Side-chain replacements in a nanobody against an Arthrobacter ABM domain-containing protein

Target, an ABM domain-containing protein from Arthrobacter: MRSSCWSDVPLPRKKPKLILEHATLTIRPDGHEAFLAAFPQIRAHLVASRGCRSVDLYPSVDREDVYLLRVAWDTLEDHTEVFPGSEHGRAVLAELQDHVQSLDIVHFGGVPVSTSA

Starting nanobody (VHH): EVQLVESGGGVVQPGGSLRLSCAASGFTLGNYDMYWYRQAAGIERELIASIRVNGRTLYVDSVKGRFTISRDNSENTMYLQMNSLRAEDTGLYYCAKADPYTSFNFDKPDGNPDVWGQGTLVTVSS

Here is the predicted structure of the unmutated complex.
Amino acid sequence: MRSSCWSDVPLPRKKPKLILEHATLTIRPDGHEAFLAAFPQIRAHLVASRGCRSVDLYPSVDREDVYLLRVAWDTLEDHTEVFPGSEHGRAVLAELQDHVQSLDIVHFGGVPVSTSA
Amino acid sequence: EVQLVESGGGVVQPGGSLRLSCAASGFTLGNYDMYWYRQAAGIERELIASIRVNGRTLYVDSVKGRFTISRDNSENTMYLQMNSLRAEDTGLYYCAKADPYTSFNFDKPDGNPDVWGQGTLVTVSS
């Protein structure tokens, strides 16, 4: 007799309340110390921004020139519409351009696909 | 209501100079990376110059040393000063605004424009 109770967990259908920005940063050659010295200023602008809930920076474990900047927002529009037009958004972009060679941004919903984990 | 309007194109002899303007409305120009593209007859648009939010300018090799991109944030306007013009500079010149939400490489002149102007024609002929 097979049990089926583990297969019946429904997936979330509603839009997430929280949006996760994942920005993969490739640091300019020989620029790690300068970037890390500038990051508190970048973080302060993000934390002060409308709808920002958290800001975390993670070094890559297999690419020494790469960091993940993870920012939680109340809504997608707080990051994609309000932030770029703000003084904070301009200041962050200017600082990133001084230290970062490239970045790649993806936004995720804040609710995991599996709610039983 | 986001718009870009180019002006200042015209007919000029080789070796001459021309200054293009790009007036922005509906957004603050200085908050975004901005670009100049050009399109010669029968060729796809090519990026020729960019100006970053931090003020860094980038040029493709064919215009480097002859063209200067700049902006005046009080006028919400970007400029392209074109000196030592050549016949191959003939084409339609467009300004463009970066999309702030896509991947960037800050060392390459290529961008990800989301707003374009209508273009202004530059003709370099004897």
């Amino acid at each position: 007799m097979r049990s089926s109770c583990w297969s019946d967990v429904p997936l979330p259908r509603k839009k997430p309340k929280l949006i996760l920005e994942h920005a993969t940063l490739t640091i300019r050659p020989d620029g790690h110390e300068a970037f890390l010295a500038a990051f508190p200023q970048i973080r302060a602008h993000l934390v002060a921004s409308r709808g920002c809930r958290s800001v975390d920076l993670y070094p890559s474990v297999d690419r020494e020139d790469v960091y993940l900047l993870r920012v939680a927002w109340d809504t997608l529009e707080d990051h994609t519409e309000v932030f770029p037009g703000s003084e904070h958004g301009r200041a962050v972009l200017a600082e990133l351009q001084d230290h970062v060679q490239s970045l790649d941004i993806v936004h995720f919903g804040g609710v995991p696909v599996s709610t039983s984990a | 209501e986001v718009q870009l309007v180019e002006s200042g194109g015209g007919v000029v002899q080789p070796g001459g100079s021309l200054r293009l303007s790009c007036a922005a409305s509906g957004f603050t120009l200085g908050n975004y990376d901005m670009y100049w593209y050009r399109q010669a007859a029968g060729i796809e648009r090519e990026l020729i110059a960019s100006i970053r939010v931090n003020g860094r300018t980038l040029y493709v090799d064919s215009v480097k040393g002859r063209f200067t991109i700049s902006r005046d944030n009080s006028e919400n306007t970007m400029y392209l000063q074109m000196n030592s013009l050549r016949a191959e500079d003939t084409g339609l010149y467009y300004c463009a605004k970066a999309d702030p939400y896509t991947s960037f490489n800050f060392d390459k002149p290529d961008g990800n424009p989301d707003v374009w102007g209508q273009g202004t024609l530059v003709t370099v002929s004897s």

The site comprised a largely helical stretch of the target from His79 to Asp98, the strand from Gln101 to Ile105, and the loop residue Arg28. The binder's CDR1 and CDR2 loops lay against the helical stretch, while CDR3 reached from there along the strand. Both chains are numbered sequentially, without an antibody scheme. All structures were predicted, and each outcome came from comparing computed interface scores, with nothing measured. Each candidate was built from and compared with the best design so far, called the reference.

The first candidate had asparagine in place of Asp33 in CDR1 and was far inferior by the score. The aspartate had formed a hydrogen bond with target Gln97. Asparagine is similar in size but lacks the charge and is a weaker acceptor, which may have mattered. The candidate could not be placed reliably on the target, so its own contacts were unknown.

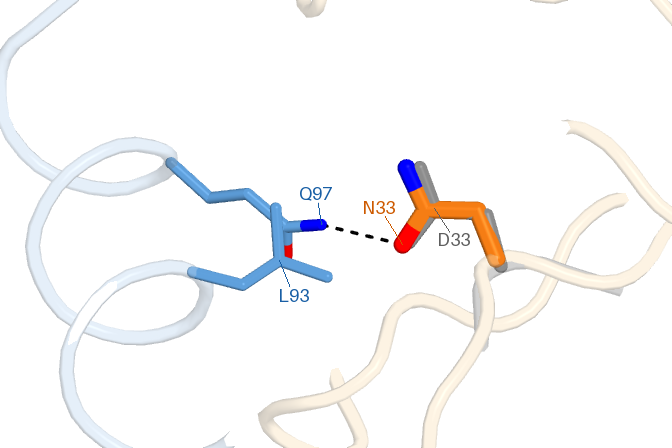
Asparagine in place of binder Asp33 near target Leu93 and Gln97, with the old side chain gray, the new one orange and target residues blue. Only one of the repeated predictions is pictured each time, with dashes for its possible hydrogen bonds; the text counts only contacts that most of the models share.

Glutamine in place of Arg52, together with serine in place of Val53, gave a markedly inferior candidate. Of these CDR2 residues, Arg52 had only grazed target Gln97, whereas Val53 had rested against target Arg90, Leu93 and Ala94. A small polar serine would be expected to cover that patch poorly, but no dependable complex was predicted and the two effects could not be separated.

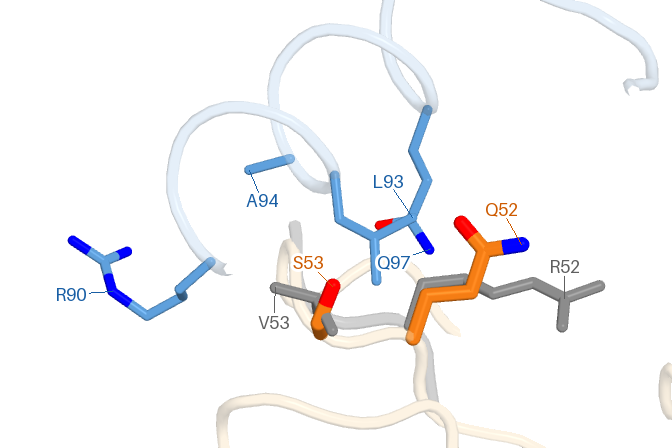
Glutamine and serine in place of binder Arg52 and Val53, laid onto the reference pose, with target Arg90, Leu93, Ala94 and Gln97.

Serine in place of Asp33 also proved far inferior by the score, leaving the binder's position uncertain. Serine may be too short to reproduce the hydrogen bond to target Gln97. Length would not explain the asparagine result, however, so loss of the carboxylate was the simpler reading of both.

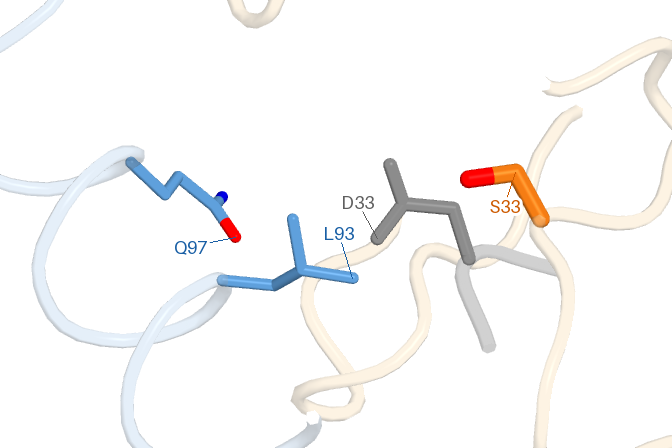
Serine in place of binder Asp33, beside target Leu93 and Gln97.

With isoleucine in place of Tyr32 in CDR1, the candidate was inferior to the reference. The tyrosine had lain against target Pro84, while isoleucine made no consistent contact with the target. Aromatic rings often stack well on proline, and the shorter, branched side chain probably could not offer an equivalent surface.

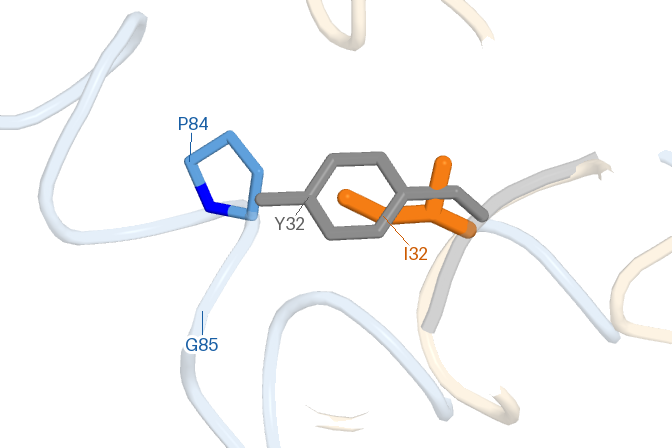
Isoleucine in place of binder Tyr32, with target Pro84 and Gly85.

Phenylalanine in place of Tyr101 in CDR3 was far superior by the score. The tyrosine had touched target Thr80 and Pro84 and formed a hydrogen bond to the Thr80 backbone. Phenylalanine instead settled among target Phe83, Pro84, Gly89, Val92 and Leu93. Removing the hydroxyl, which is costly to bury without a partner, probably let the ring enter this nonpolar hollow. Nearby, binder Ser103 gained a hydrogen bond to the backbone of target Ile105 and binder Asp107 came against target Gln101, although binder Phe104 lost its packing with target Leu103. This candidate became the reference.

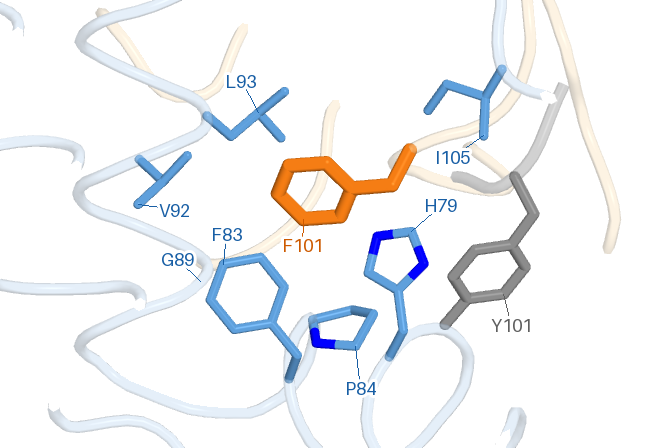
Phenylalanine in place of binder Tyr101, among target His79, Phe83, Pro84, Gly89, Val92, Leu93 and Ile105.

Asparagine in place of Asp33, now alongside Phe101, was again far inferior. The reference had retained the bond from Asp33 to target Gln97, and the candidate yielded no trustworthy arrangement of the two chains. The improved CDR3 packing apparently did not make the carboxylate dispensable.

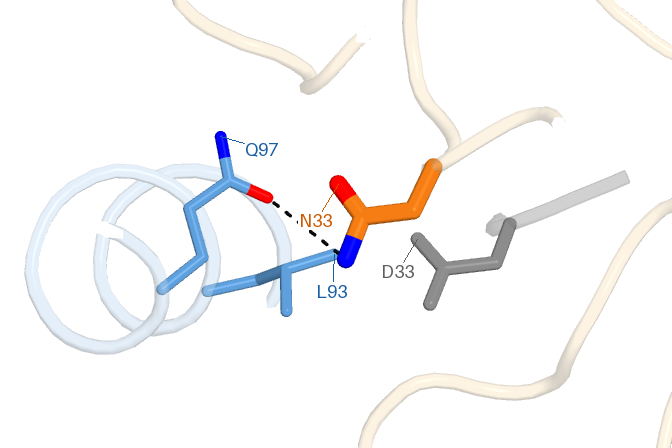
Asparagine in place of Asp33 in the Phe101 binder, near target Leu93 and Gln97.

A candidate with tyrosine in place of Asp107 in CDR3 was greatly inferior by the score. The aspartate had formed a salt bridge with target Arg28 and touched target Gln101. A bulky neutral ring cannot preserve that charge pairing, a plausible cause, although the prediction was too uncertain to locate the tyrosine on the target.

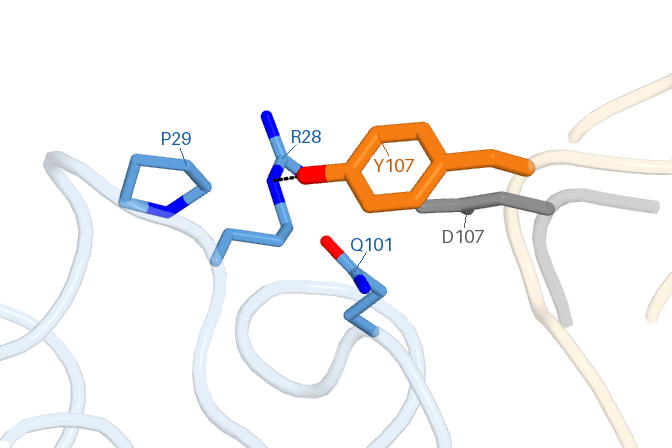
Tyrosine in place of binder Asp107, with target Arg28, Pro29 and Gln101.

Tryptophan in place of Thr102, also in CDR3, left the design far inferior. The threonine had made only marginal contact with target Leu103 and Ile105, and no credible complex emerged with tryptophan. Those contacts did not explain the result; the large ring may have crowded the strand or reshaped the loop.

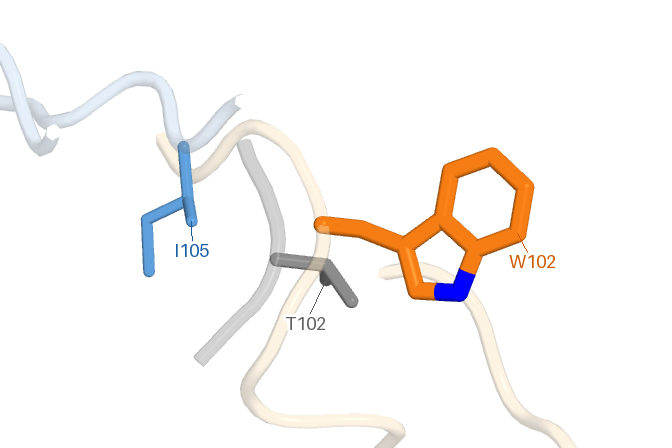
Tryptophan in place of binder Thr102, near target Ile105.

Glutamine in place of Asn31 in CDR1 was much inferior by the score. The asparagine had formed a hydrogen bond to the backbone of target Gly85 and leaned on target Arg90. Glutamine carries the same amide one carbon farther out, which may have spoiled the bond's geometry, but there was no reliable placement in which to check this.

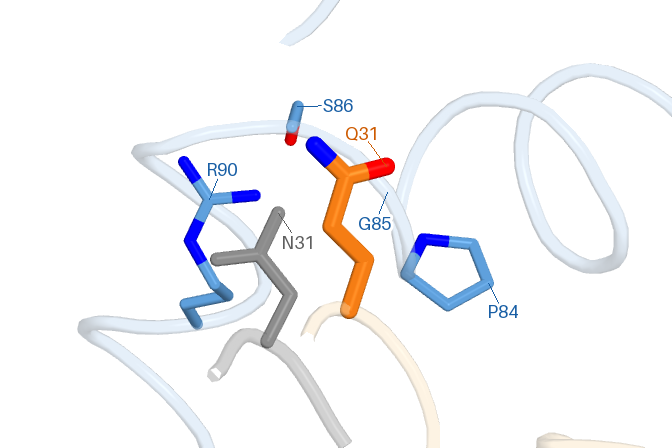
Glutamine in place of binder Asn31, with target Pro84, Gly85, Ser86 and Arg90.

The next candidate combined isoleucine in place of Val53 with tyrosine in place of Phe106, and it was far inferior. In the reference, Val53 sat against target Arg90, Leu93 and Ala94, and Phe106 of CDR3 against target Leu93, Gln97 and Leu103. Although the additions were small, the binding mode became uncertain. An extra carbon in a snug space or a hydroxyl among leucines could each have been responsible.

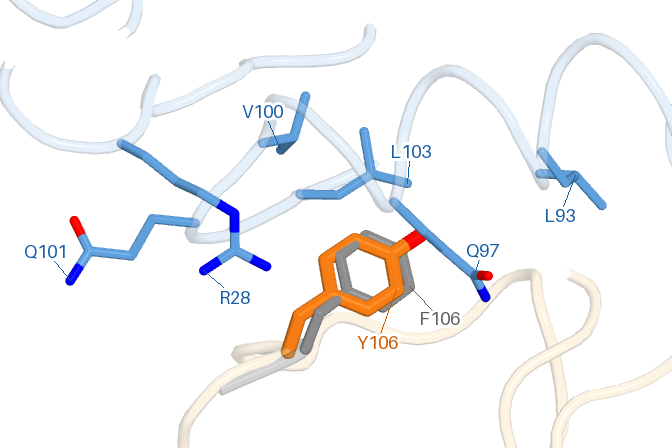
Tyrosine in place of binder Phe106, with target Arg28, Leu93, Gln97, Val100, Gln101 and Leu103.

Serine in place of Arg52 produced a candidate far inferior by the score, with no well-defined position on the target. In this reference the arginine lay against target Gln97, which binder residues 33, 53, 54 and 106 also engaged. Its long side chain may have helped enclose Gln97 or steady the surrounding loops, as a short serine could not.

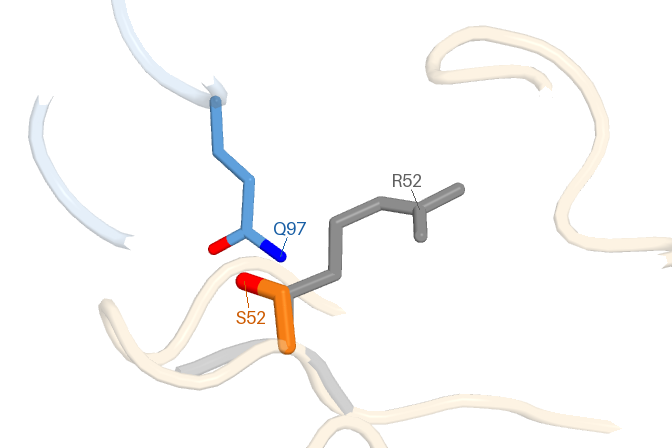
Serine in place of binder Arg52, laid onto the reference pose beside target Gln97.

Pairing serine in place of Arg52 with leucine in place of Asn54 was likewise far inferior. Here the contacts could be examined, and Ser52 made no lasting one with the target. Asn54 had formed hydrogen bonds to target Asp98 and, through backbone, with target Gln97; leucine made neither and lay against target Arg90, Leu93 and Ala94. Binder Asp33 lost its bond to Gln97, binder Asn31 switched its bond from target Gly85 to Arg90, and binder Phe101 added contacts with target Thr80 and His107. The new packing apparently did not compensate for the broken polar network. Because serine alone had been so damaging, leucine's own effect remained unclear.

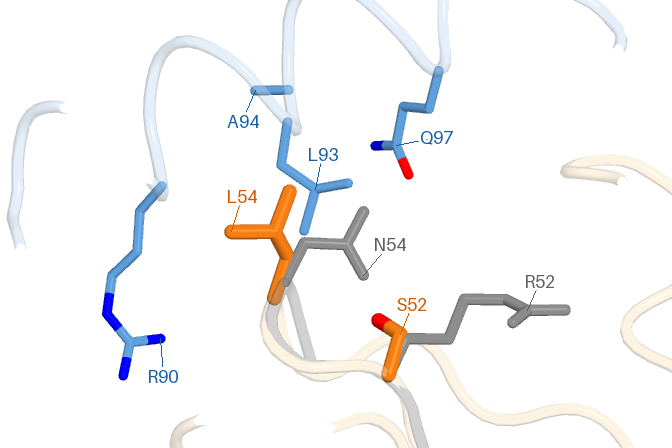
Serine and leucine in place of binder Arg52 and Asn54, with the reference laid onto the candidate's pose near target Arg90, Leu93, Ala94 and Gln97.

Glycine in place of Phe104 and leucine in place of Pro109, both in CDR3, together made a candidate superior by the score. Glycine kept the main-chain hydrogen bond with target Leu103, the only contact Phe104 still had, and neither residue at position 109 consistently touched the target. Binder Asn105 gained contact with target Gln101 as binder Asp107 lost it, and binder Phe106 reached target Leu96. Both replacements give the backbone more freedom and may have let the loop settle better, though neither could be credited alone. Both were carried forward.

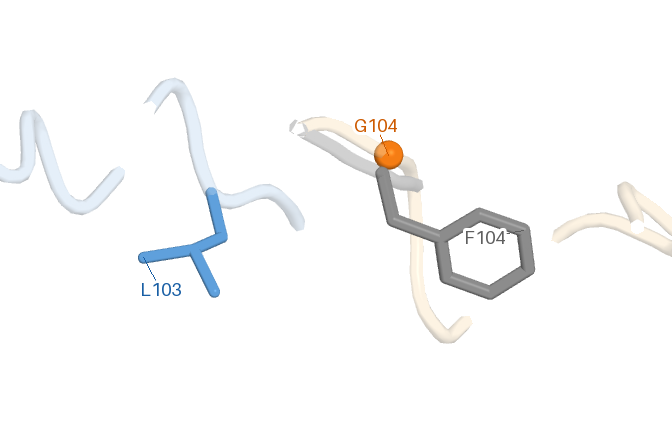
Glycine in place of binder Phe104, opposite target Leu103.

Tyrosine in place of Asn31 was superior to this new reference. The hydrogen bond to the backbone of target Gly85 disappeared, but the ring spread over target Gly85, Ser86 and Glu87 while keeping contact with Arg90. A broad, flat surface seemingly more than repaid the lost bond, an advantage that the flexible glutamine tried earlier would have lacked. Tyr31 joined the reference.

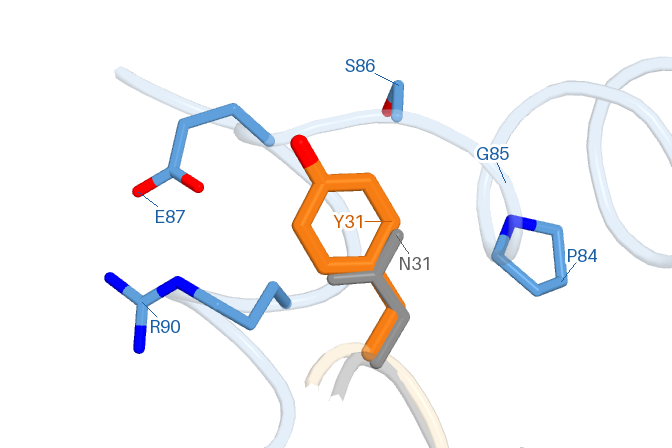
Tyrosine in place of binder Asn31, with target Pro84, Gly85, Ser86, Glu87 and Arg90.

With asparagine in place of Phe106, the design was far inferior by the score. The phenyl ring had nestled among target Leu93, Leu96, Gln97, Val100 and Leu103, and its backbone had paired with that of target Gln101. Asparagine merely brushed Gln97, and the binder adopted a different pose. This suggested that the ring anchored CDR3 in a mostly hydrophobic pocket between helix and strand, which a small amide could not fill.

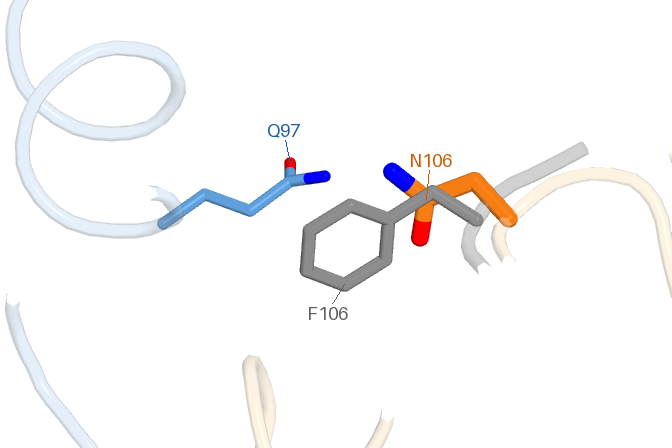
Asparagine in place of binder Phe106, with the reference laid onto the candidate's pose near target Gln97.

Arginine in place of Gly30, with aspartate in place of Tyr31, was inferior to the reference. Asp31 formed a salt bridge with target Arg90 but gave up the ring's contacts with target Gly85, Ser86 and Glu87. Arg30 pressed against the same Arg90, which glycine had scarcely reached, bringing two positive charges together. Repulsion, lost surface or both may have outweighed the salt bridge.

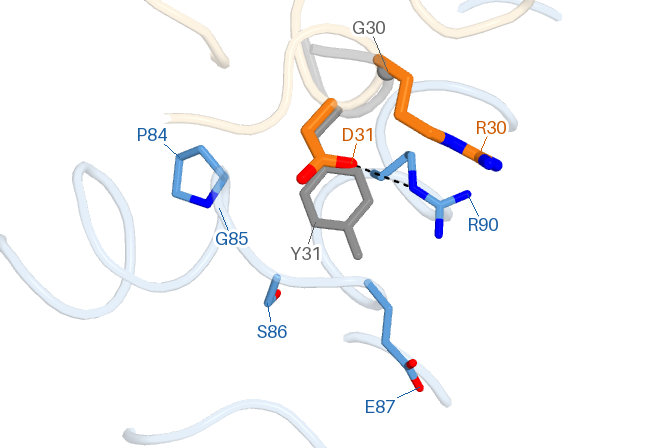
Arginine and aspartate in place of binder Gly30 and Tyr31, with target Pro84, Gly85, Ser86, Glu87 and Arg90.

A candidate carrying glutamine in place of both Arg56 and Phe106 was greatly inferior by the score and could not be positioned with confidence. Arg56 of CDR2 had stood near the like charge of target Arg28, so neutralizing it might have relieved repulsion. Any benefit was probably masked by putting a polar amide in the Phe106 pocket, in keeping with the asparagine result, but neither glutamine was tested alone.

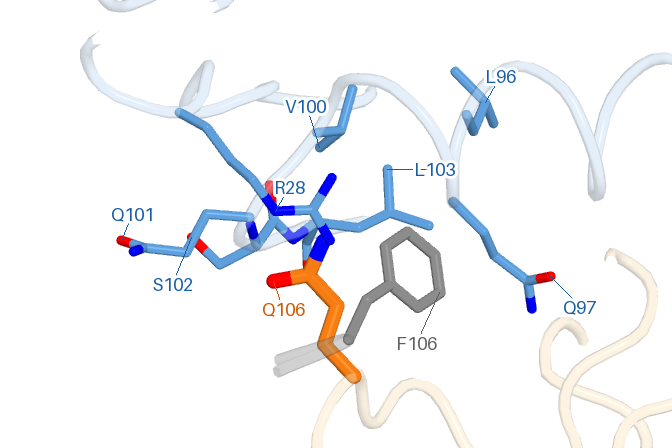
Glutamine in place of binder Phe106, laid onto the reference pose, with target Arg28, Leu96, Gln97 and Val100 to Leu103.

Tryptophan in place of Tyr31 combined with valine in place of Phe106 was far inferior, and no convincing complex was obtained. Valine is hydrophobic but probably too short to span the pocket from target Leu93 to Leu103 as phenylalanine had. Whether tryptophan could take over the tyrosine's surface around target Gly85 and Arg90 was left unresolved.

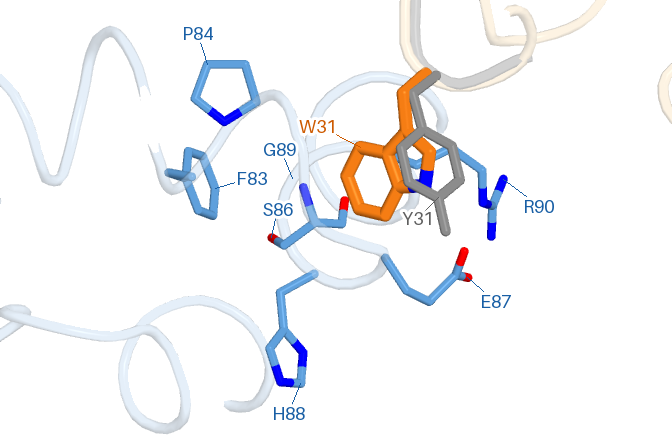
Tryptophan in place of binder Tyr31, laid onto the reference pose, with target Phe83, Pro84 and Ser86 to Arg90.

The best design overall had tyrosine in place of Asn31, phenylalanine in place of Tyr101, glycine in place of Phe104 and leucine in place of Pro109. It was far superior to the start by the score, and its interface was predicted with confidence.

Final nanobody: EVQLVESGGGVVQPGGSLRLSCAASGFTLGYYDMYWYRQAAGIERELIASIRVNGRTLYVDSVKGRFTISRDNSENTMYLQMNSLRAEDTGLYYCAKADPFTSGNFDKLDGNPDVWGQGTLVTVSS

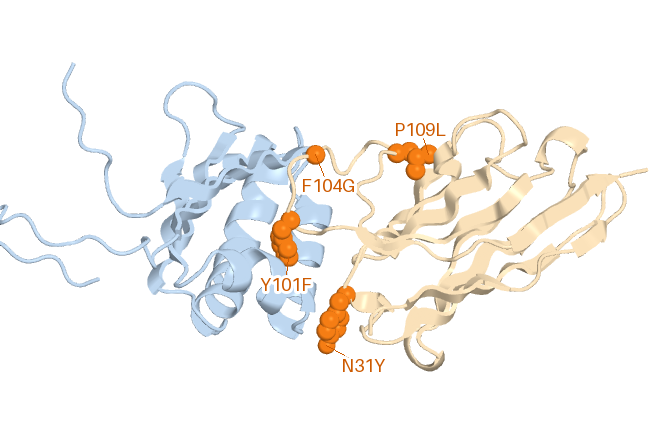
The whole final complex, with the target pale blue, the binder pale orange and the side chains that differ from the start as orange spheres.

Against this target, the predictions favored two phenyl rings flanking target Leu93: binder Phe101 toward target Phe83 and Val92, and binder Phe106 toward target Leu96, Val100 and Leu103. They also favored a polar network around target Gln97 and Asp98, supplied by binder Asp33, Arg52 and Asn54, with the compact Val53 against the helix. Tyrosines suited binder positions 31 and 32, covering the target from Pro84 to Glu87, and aspartate suited position 107, opposite target Arg28. Along the strand, CDR3 paired through its backbone, and position 104 needed no side chain, at least with leucine at 109.

The predictions argued against removing the carboxylate at binder position 33, keeping a hydroxyl on the ring at 101, or putting a small polar residue at 52 or 106. They also disfavored glutamine at 31, isoleucine at 32, tryptophan at 102 and tyrosine at 107. Chemical similarity was a poor guide to predicted binding, since a single hydroxyl, methylene or charge was enough to change the outcome greatly.